# Tuning a nanobody against an NlpC/P60 protein

The starting design was a nanobody set against helix, strand and loop residues of an NlpC/P60 domain-containing protein from Pseudomonadota.

Target, possibly a single domain: MSHWAAAYIGLPWATDGEGPDSFHCWALVRHVQRERFGRDLPAVPNPDALLAIARGFRDHQERQRWDLVDHPVEGDGVLMRQARYPVHAGVWIAVDGGRVLHVVRDKGVVAQSLSSLAVHGWRIEGFYRFIGDRP

Starting nanobody: QVKLQQSGGGLVQPGGSLRLSCAASESIFGINVMGWYRQAPGNQRELVATIDSDGDTAYADSVKGRFTISRDNAKNTVYLQMNNLEPGDTAVYYCNLIRYPQGRGQKDYWGQGTQVTVSS

Computed backbone of the complex, before any changes:
């Protein structure tokens, strides 16, 4: 199967990775949203700003560009966390009934099912659908 | 409101097999994950196996190749087939259901627990 996400699988994590050859978590989301969905998301300088992103997202105008949804479709954002990643994001993709495309230090870019995410200690914080800037 | 009723478990010799069952009190619609956790005395509860609403499975490394999770959606039931059991598998096993109500992150539901004891 040649889903567009296959081109990203295995690309490495890099703290300063902004694509196309390496990524930190937000950089991958930003790259995918731009390249596949035509969405321009705000840049983040590095993973050290991840806590600022979490605080800024909840109270920031970028949050207003997304609706919380209970049934994800391809292109939706996925916020999640685990012990080593207190703030983490990925993109929902329509592969094998649904997977989350995200990047982790040990394996690079992966596409994980909800069952695999659970086994690896991930908790989903929410599924978000882009609605853009509306007047 | 969803209740998870567990059955199975018991005492078995090393190398033996057991099958655990967990039935939900109502039909579970939408995306969800069911699974099994276990907790030995003095340890934290650890995840063993999961199966999502599309049938995709995942396993902890310690049980791969020995345990098989399955589900019967018509009966709202998840099963854990445990083969080649080892003394290290001794624990209380808990059924788990994860749902995502109103898109507000995950919500966990737990069964009552079932003792599994593997003794030489």
């Amino acid at each position: 199967m040649s889903h567009w996400a296959a081109a990203y699988i295995g690309l490495p994590w890099a703290t300063d990775g902004e694509g196309p050859d390496s990524f930190h978590c937000w950089a991958l989301v930003r790259h995918v949203q731009r390249e596949r969905f035509g969405r321009d998301l705000p840049a983040v300088p590095n993973p050290d700003a991840l806590l600022a992103i979490a605080r800024g997202f909840r109270d920031h105008q970028e949050r207003q560009r997304w609706d919380l949804v209970d049934h994800p479709v391809e292109g939706d954002g996925v916020l999640m966390r685990q012990a080593r990643y207190p703030v983490h994001a990925g993109v929902w993709i329509a592969v094998d009934g649904g997977r989350v495309l995200h990047v982790v230090r040990d394996k690079g870019v992966v596409a994980q099912s909800l069952s695999s995410l659970a086994v690896h200690g991930w908790r989903i914080e929410g599924f978000y659908r882009f609605i853009g800037d509306r007047p | 409101q969803v209740k998870l009723q567990q059955s199975g478990g018991g005492l078995v010799q090393p190398g033996g097999s057991l099958r655990l069952s967990c039935a939900a009190s109502e039909s579970i619609f939408g995306i969800n994950v069911m699974g099994w956790y276990r907790q030995a005395p003095g340890n934290q509860r650890e995840l063993v196996a999961t199966i999502d609403s599309d049938g995709d499975t995942a396993y902890a490394d310690s049980v791969k190749g020995r345990f098989t999770i399955s589900r019967d959606n018509a009966k709202n039931t998840v099963y854990l087939q445990m083969n080649n059991l080892e003394p290290g598998d001794t624990a209380v096993y808990y059924c788990n259901l994860i749902r995502y109500p109103q898109g507000r992150g995950q919500k966990d539901y737990w069964g009552q627990g079932t003792q599994v004891t593997v003794s030489s």

All structures and binding effects here are a model's best guesses, not measurements. Numbering runs sequentially along each chain.

The nanobody's CDR1 loop laid Ile31 and Val33 on target Leu114. CDR2 and framework Leu47 covered the target helix from Ser115 to Val119. In CDR3, Tyr100 rested on target Leu114, Ile124 and Phe127, while Gln106 and Asp108 engaged the target strand around Arg123.

Each mutant was made from, and compared with, the baseline: the best design so far.

## Mutant 1

Gly30 to Ser came with Gly105 to Arg. The first glycine had grazed target His71, the second target Ile124, Glu125 and Gly126. The predicted binding verdict was neutral, so the baseline stayed. Arg105 formed a salt bridge with target Glu125 but approached target Arg81, so attraction and repulsion may have cancelled.

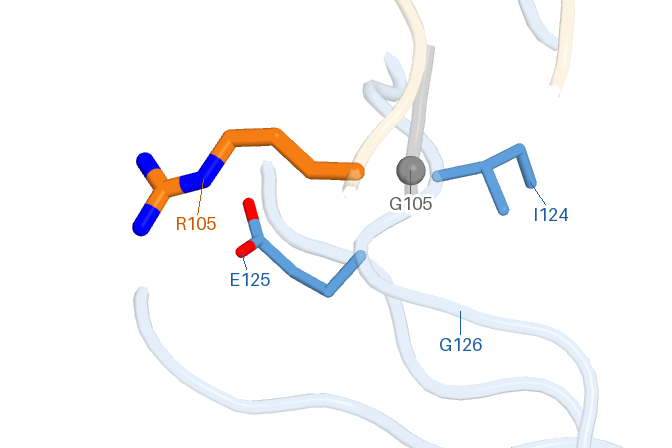
Gly105 to Arg (old residue gray, new orange) beside target Ile124, Glu125 and Gly126 (blue). Throughout, dashed lines are the polar contacts of just the one model drawn; the text counts only contacts that most of the models share.

## Mutant 2

Thr50 to Pro and Asp56 to Ile changed CDR2. Thr50 had touched target Val119 and hydrogen-bonded to the Ser115 backbone; Asp56 had a salt bridge to target Arg99 and a hydrogen bond to Ser113. Per the model, binding moved upward, and this became the baseline.

Those polar contacts disappeared, but Pro50 kept the helix packing and Ile56 kept a backbone hydrogen bond to target Ser115. Nanobody Asp52 traded packing on that serine for a backbone hydrogen bond, and Ile31 reached target Trp92. Nonpolar side chains may be cheaper to strip of water here, though neither mutation can be credited alone.

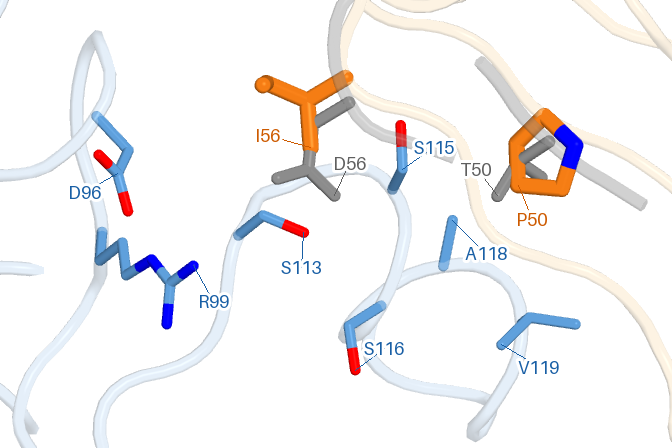
Thr50 to Pro and Asp56 to Ile, with target Arg99, Ser113, Ser115 and Val119.

## Mutant 3

Val33 to Asn and Tyr100 to Gln replaced residues lying on target Leu114 and on target Ile124 and Phe127, respectively. The pair produced far weaker predicted binding. The model could not place the nanobody reliably, perhaps because polar amides cover this hydrophobic patch poorly.

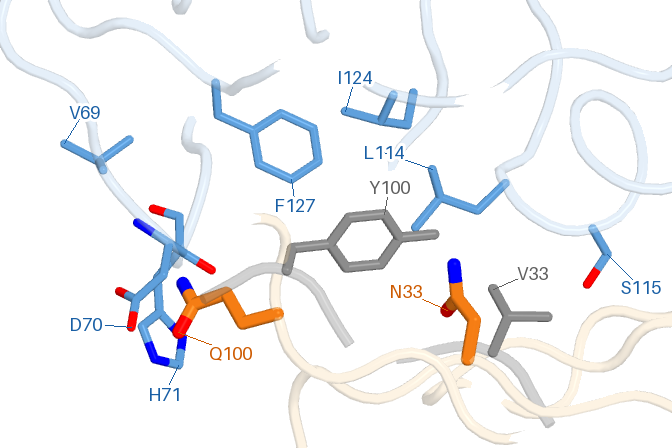
Val33 to Asn and Tyr100 to Gln, overlaid on the baseline pose, near target Leu114, Ile124 and Phe127.

## Mutant 4

Gly103 to Ala altered a residue brushing target Leu68, and Asp108 to Lys replaced the salt-bridge partner of target Arg123. With both in the binder, predicted affinity fell sharply. No dependable arrangement emerged. Lysine might repel the arginine, or CDR3 might need glycine's flexibility.

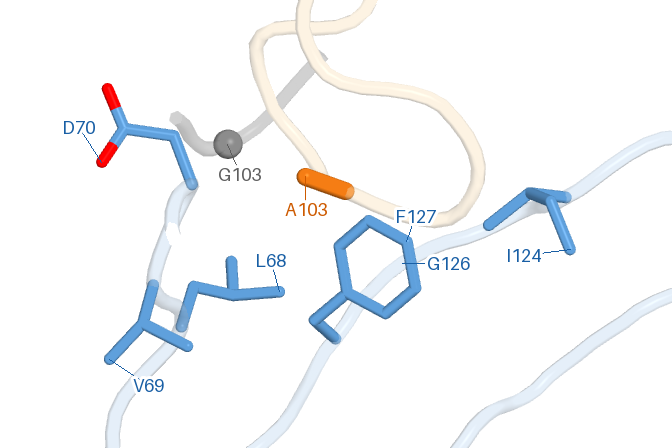
Gly103 to Ala, overlaid on the baseline pose, near target Leu68, Val69 and Asp70.

## Mutant 5

Pro50 to Trp was paired with Asp108 to Gln. The proline had rested on target Ser115 and Val119, and the aspartate had paired with target Arg123. The computed verdict was strongly unfavorable, and the docking was uncertain. Crowding at the helix and the lost negative charge were both plausible causes.

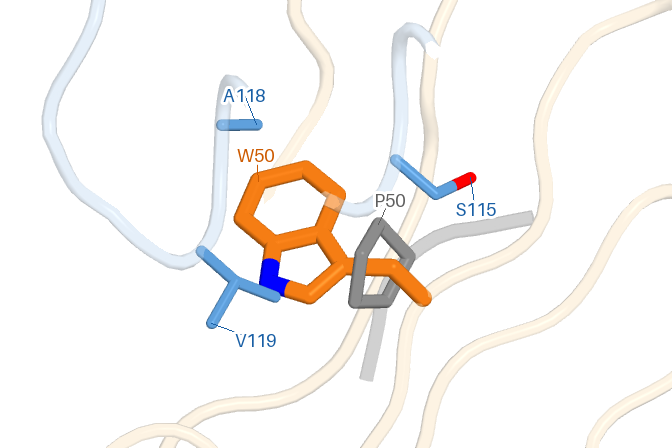
Pro50 to Trp beside target Ser115, Ala118 and Val119.

## Mutant 6

Ile31 to Tyr changed a side chain nestled among target Pro72, Trp92 and Leu114. Modelled binding moved steeply downward, with no trustworthy placement. This lone mutation suggested that the site cannot accommodate a larger, hydroxyl-tipped ring.

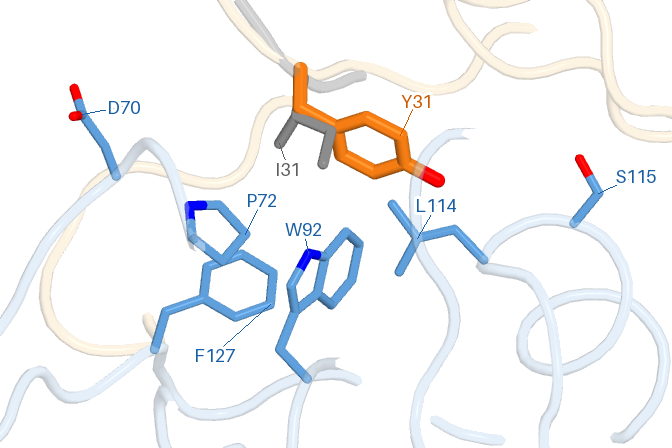
Ile31 to Tyr, overlaid on the baseline pose, near target Pro72, Trp92 and Leu114.

## Mutant 7

Ala58 to Glu accompanied Tyr100 to Thr. The alanine had touched target Ser115 and Val119, the tyrosine target Ile124 and Phe127. Together they produced much weaker computed binding. Glu58 added target Ser116, but Thr100 lost target Ile124 and nanobody Ile31 left target Leu114. Reduced hydrophobic coverage may have outweighed contacts gained elsewhere.

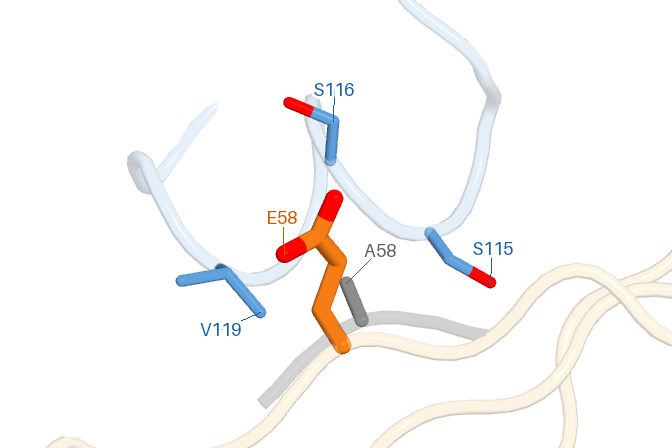
Ala58 to Glu beside target Ser115, Ser116 and Val119.

## Mutant 8

Gly30 to Pro and Tyr59 to Ile changed residues that only skimmed target His71 and Val119, respectively. With these installed, predicted affinity fell. Pro30 leaned on the histidine, while Ile59 had no consistent contact. These small differences did not explain the loss; altered loop shape might.

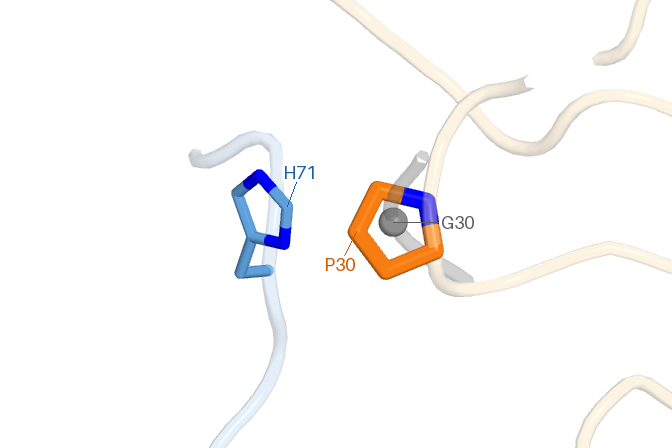
Gly30 to Pro beside target His71.

## Mutant 9

Pro50 to Met, facing target Ser115 and Val119, came with Tyr100 to Ile, facing target Ile124 and Phe127. The modelled verdict was unfavorable. Both kept those partners, and Met50 added target Ala118, but nanobody Ile31 lost target Trp92 and Leu114. The new shapes may have displaced CDR1.

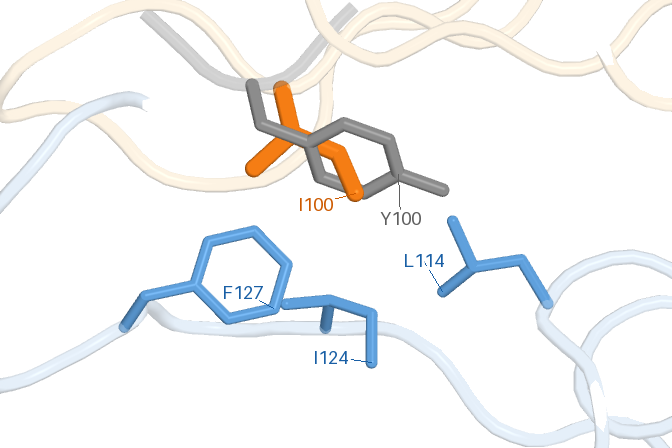
Tyr100 to Ile beside target Leu114, Ile124 and Phe127.

## Mutant 10

Ile56 to Val shortened a residue whose backbone hydrogen-bonded to target Ser115. Per the model, binding moved neither up nor down appreciably, and isoleucine stayed. The bond survived, presumably because it did not involve the side chain. Nanobody Gly105 also gained a backbone bond to target Glu125, without evident benefit.

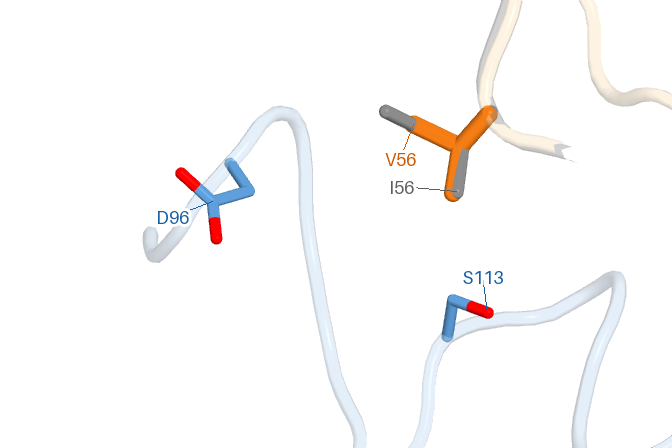
Ile56 to Val near target Asp96 and Ser113.

## Mutant 11

Val33 to Phe and Ala58 to Met enlarged residues sitting on target Leu114 and on target Ser115 and Val119, respectively. This produced far weaker predicted binding and no convincing complex. Either side chain may have been too bulky to fit against the helix.

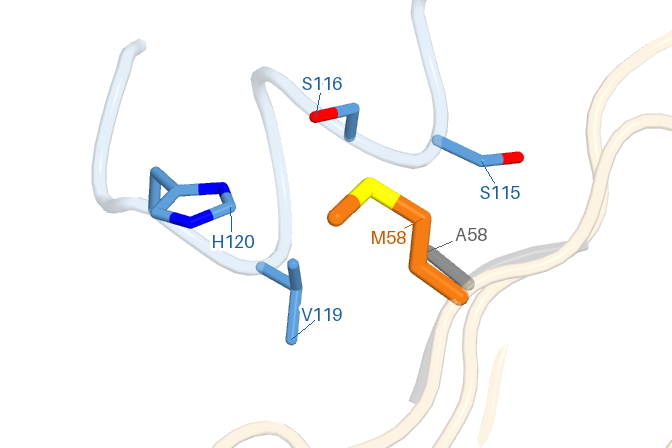
Ala58 to Met, overlaid on the baseline pose, near target Ser115, Ser116 and Val119.

## Mutant 12

Gly30 to Arg added a long, positive side chain where glycine had grazed target His71. With it in place, predicted affinity held, and the baseline stayed. Arg30 lay against the histidine and formed a salt bridge with target Asp70. Such bridges often add little when exposed to water, which may apply here.

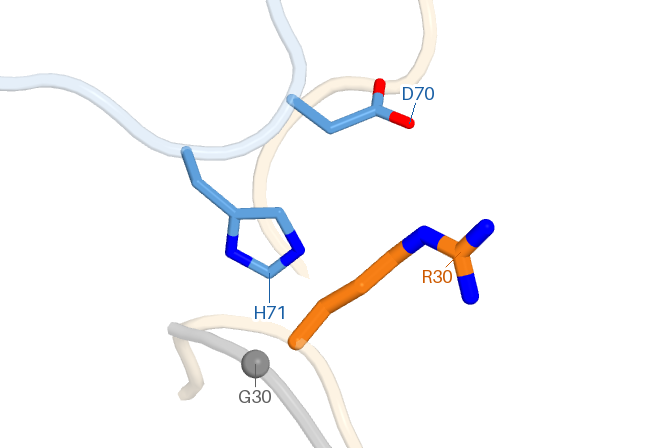
Gly30 to Arg beside target Asp70 and His71.

## Mutant 13

Asp52 to Arg was combined with Tyr100 to Leu. The aspartate's backbone had bonded to target Ser115, and the tyrosine had covered target Ile124 and Phe127. The predicted verdict was heavily unfavorable, leaving the nanobody's position unresolved. The charge reversal, the missing aromatic ring, or both could have been responsible.

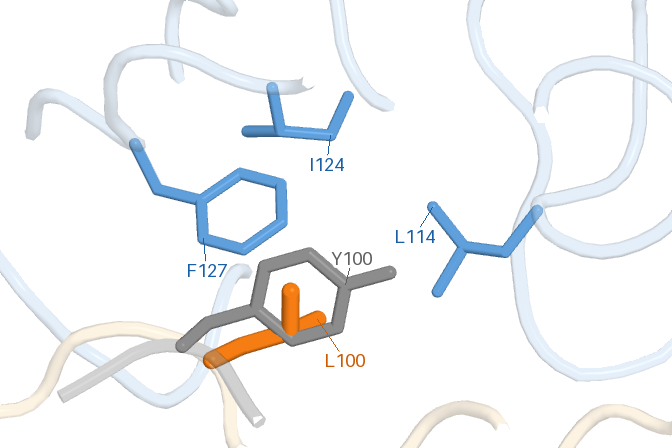
Tyr100 to Leu, overlaid on the baseline pose, near target Leu114, Ile124 and Phe127.

## Mutant 14

Gln102 to Arg changed a CDR3 residue that touched target Leu68 and Asp70 and hydrogen-bonded to the Leu68 backbone. Modelled binding moved upward, making this the baseline. Arg102 retained only the hydrogen bond, so the contacts did not explain the gain. Longer-range attraction to target Asp70 was one possibility.

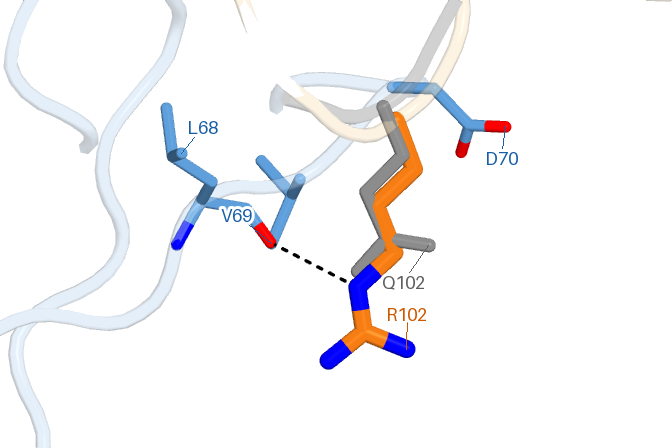
Gln102 to Arg beside target Leu68, Val69 and Asp70.

## Mutant 15

Phe29 to Ser came with Asp54 to Tyr. The phenylalanine had no stable contact, and the aspartate just brushed target Gly97. The pair produced tighter predicted binding and was carried forward.

Ser29 likewise made no lasting contact, while Tyr54 settled on target Trp92 and Gly97. Nanobody Asp52 and Tyr100 now met target Leu114, and Ile56 met target Ser113. The new aromatic packing was a plausible reason, although Ser29 could have contributed indirectly.

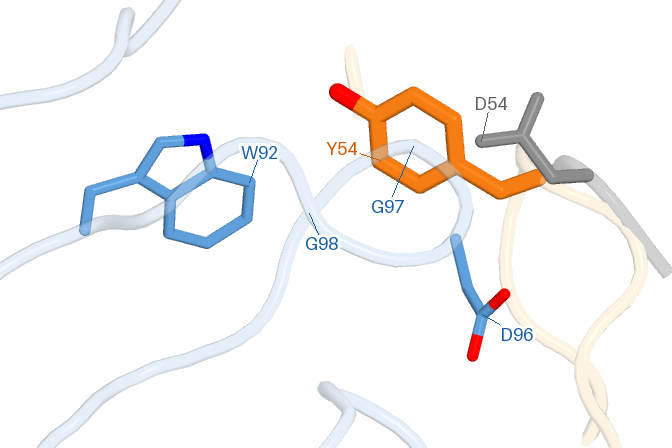
Asp54 to Tyr beside target Trp92 and Gly97.

## Mutant 16

Tyr54 to Asp and Arg102 to Phe replaced residues that now lay on target Trp92 and Gly97 and on target Leu68 and Val69, respectively. With both introduced, computed affinity fell steeply. Asp54 lost the tryptophan, Phe102 touched target Val69 and Asp70, and nanobody Ile31, Asp52 and Ile56 each lost packing. Undoing the aromatic contact probably hurt, but its effect could not be separated from losing the arginine.

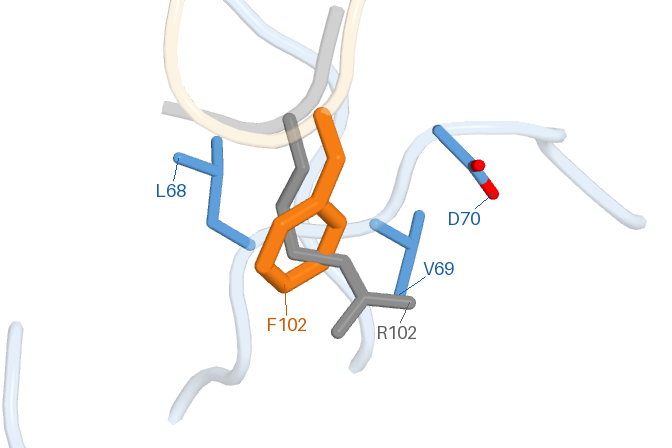
Arg102 to Phe beside target Leu68, Val69 and Asp70.

## Mutant 17

Gln106 to Asn shortened a residue that rested on target Arg123 and held the Ile124 backbone through both main-chain and side-chain hydrogen bonds. The predicted verdict was unfavorable. Asn106 lost both bonds and scarcely reached the arginine, while nanobody Ile31 and Tyr100 left target Leu114. The amide apparently needed glutamine's extra methylene to reach the strand.

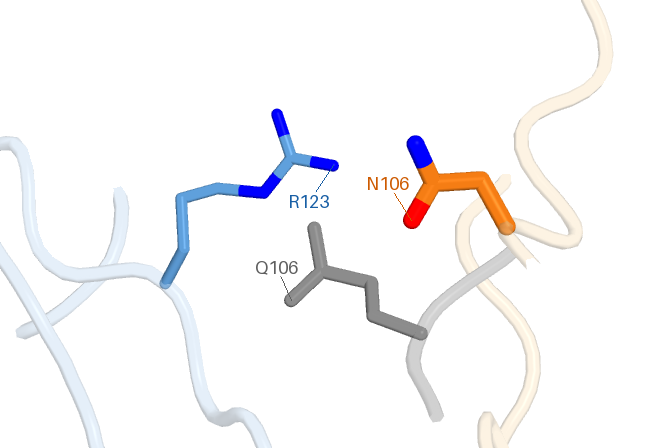
Gln106 to Asn near target Arg123, with the baseline overlaid on the mutant's pose.

## What this target wants

Mutant 15 was the best design, with far better predicted binding than the start. It carried Phe29 to Ser, Thr50 to Pro, Asp54 to Tyr, Asp56 to Ile and Gln102 to Arg.

Final nanobody: QVKLQQSGGGLVQPGGSLRLSCAASESISGINVMGWYRQAPGNQRELVAPIDSYGITAYADSVKGRFTISRDNAKNTVYLQMNNLEPGDTAVYYCNLIRYPRGRGQKDYWGQGTQVTVSS

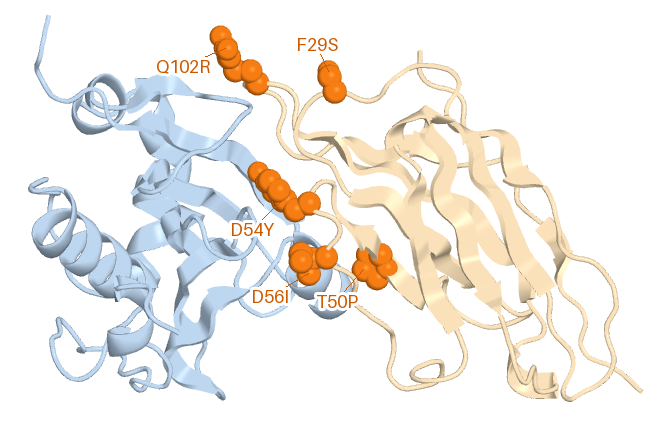
The final complex, with the target pale blue, the nanobody pale orange and the changed side chains as orange spheres.

The predictions favor covering target Trp92, Leu114, Ile124 and Phe127 with the nanobody's aliphatic Ile31 and Val33 and aromatic Tyr54 and Tyr100. Along the target helix, they favor nanobody Leu47, compact Pro50 and Ala58, and isoleucine or valine at 56, with the backbones of 52 and 56 bonding to target Ser115. In CDR3, they favor Arg102, a full-length Gln106, and acidic Asp108 opposite target Arg123.

They argue most directly against tyrosine at nanobody position 31 and asparagine at 106. With less certainty, since the mutations came in pairs, they discourage bulk at 33, 50 and 58 and replacing Tyr100 or Asp108. Extra salt bridges from positions 30 and 105 brought no predicted gain.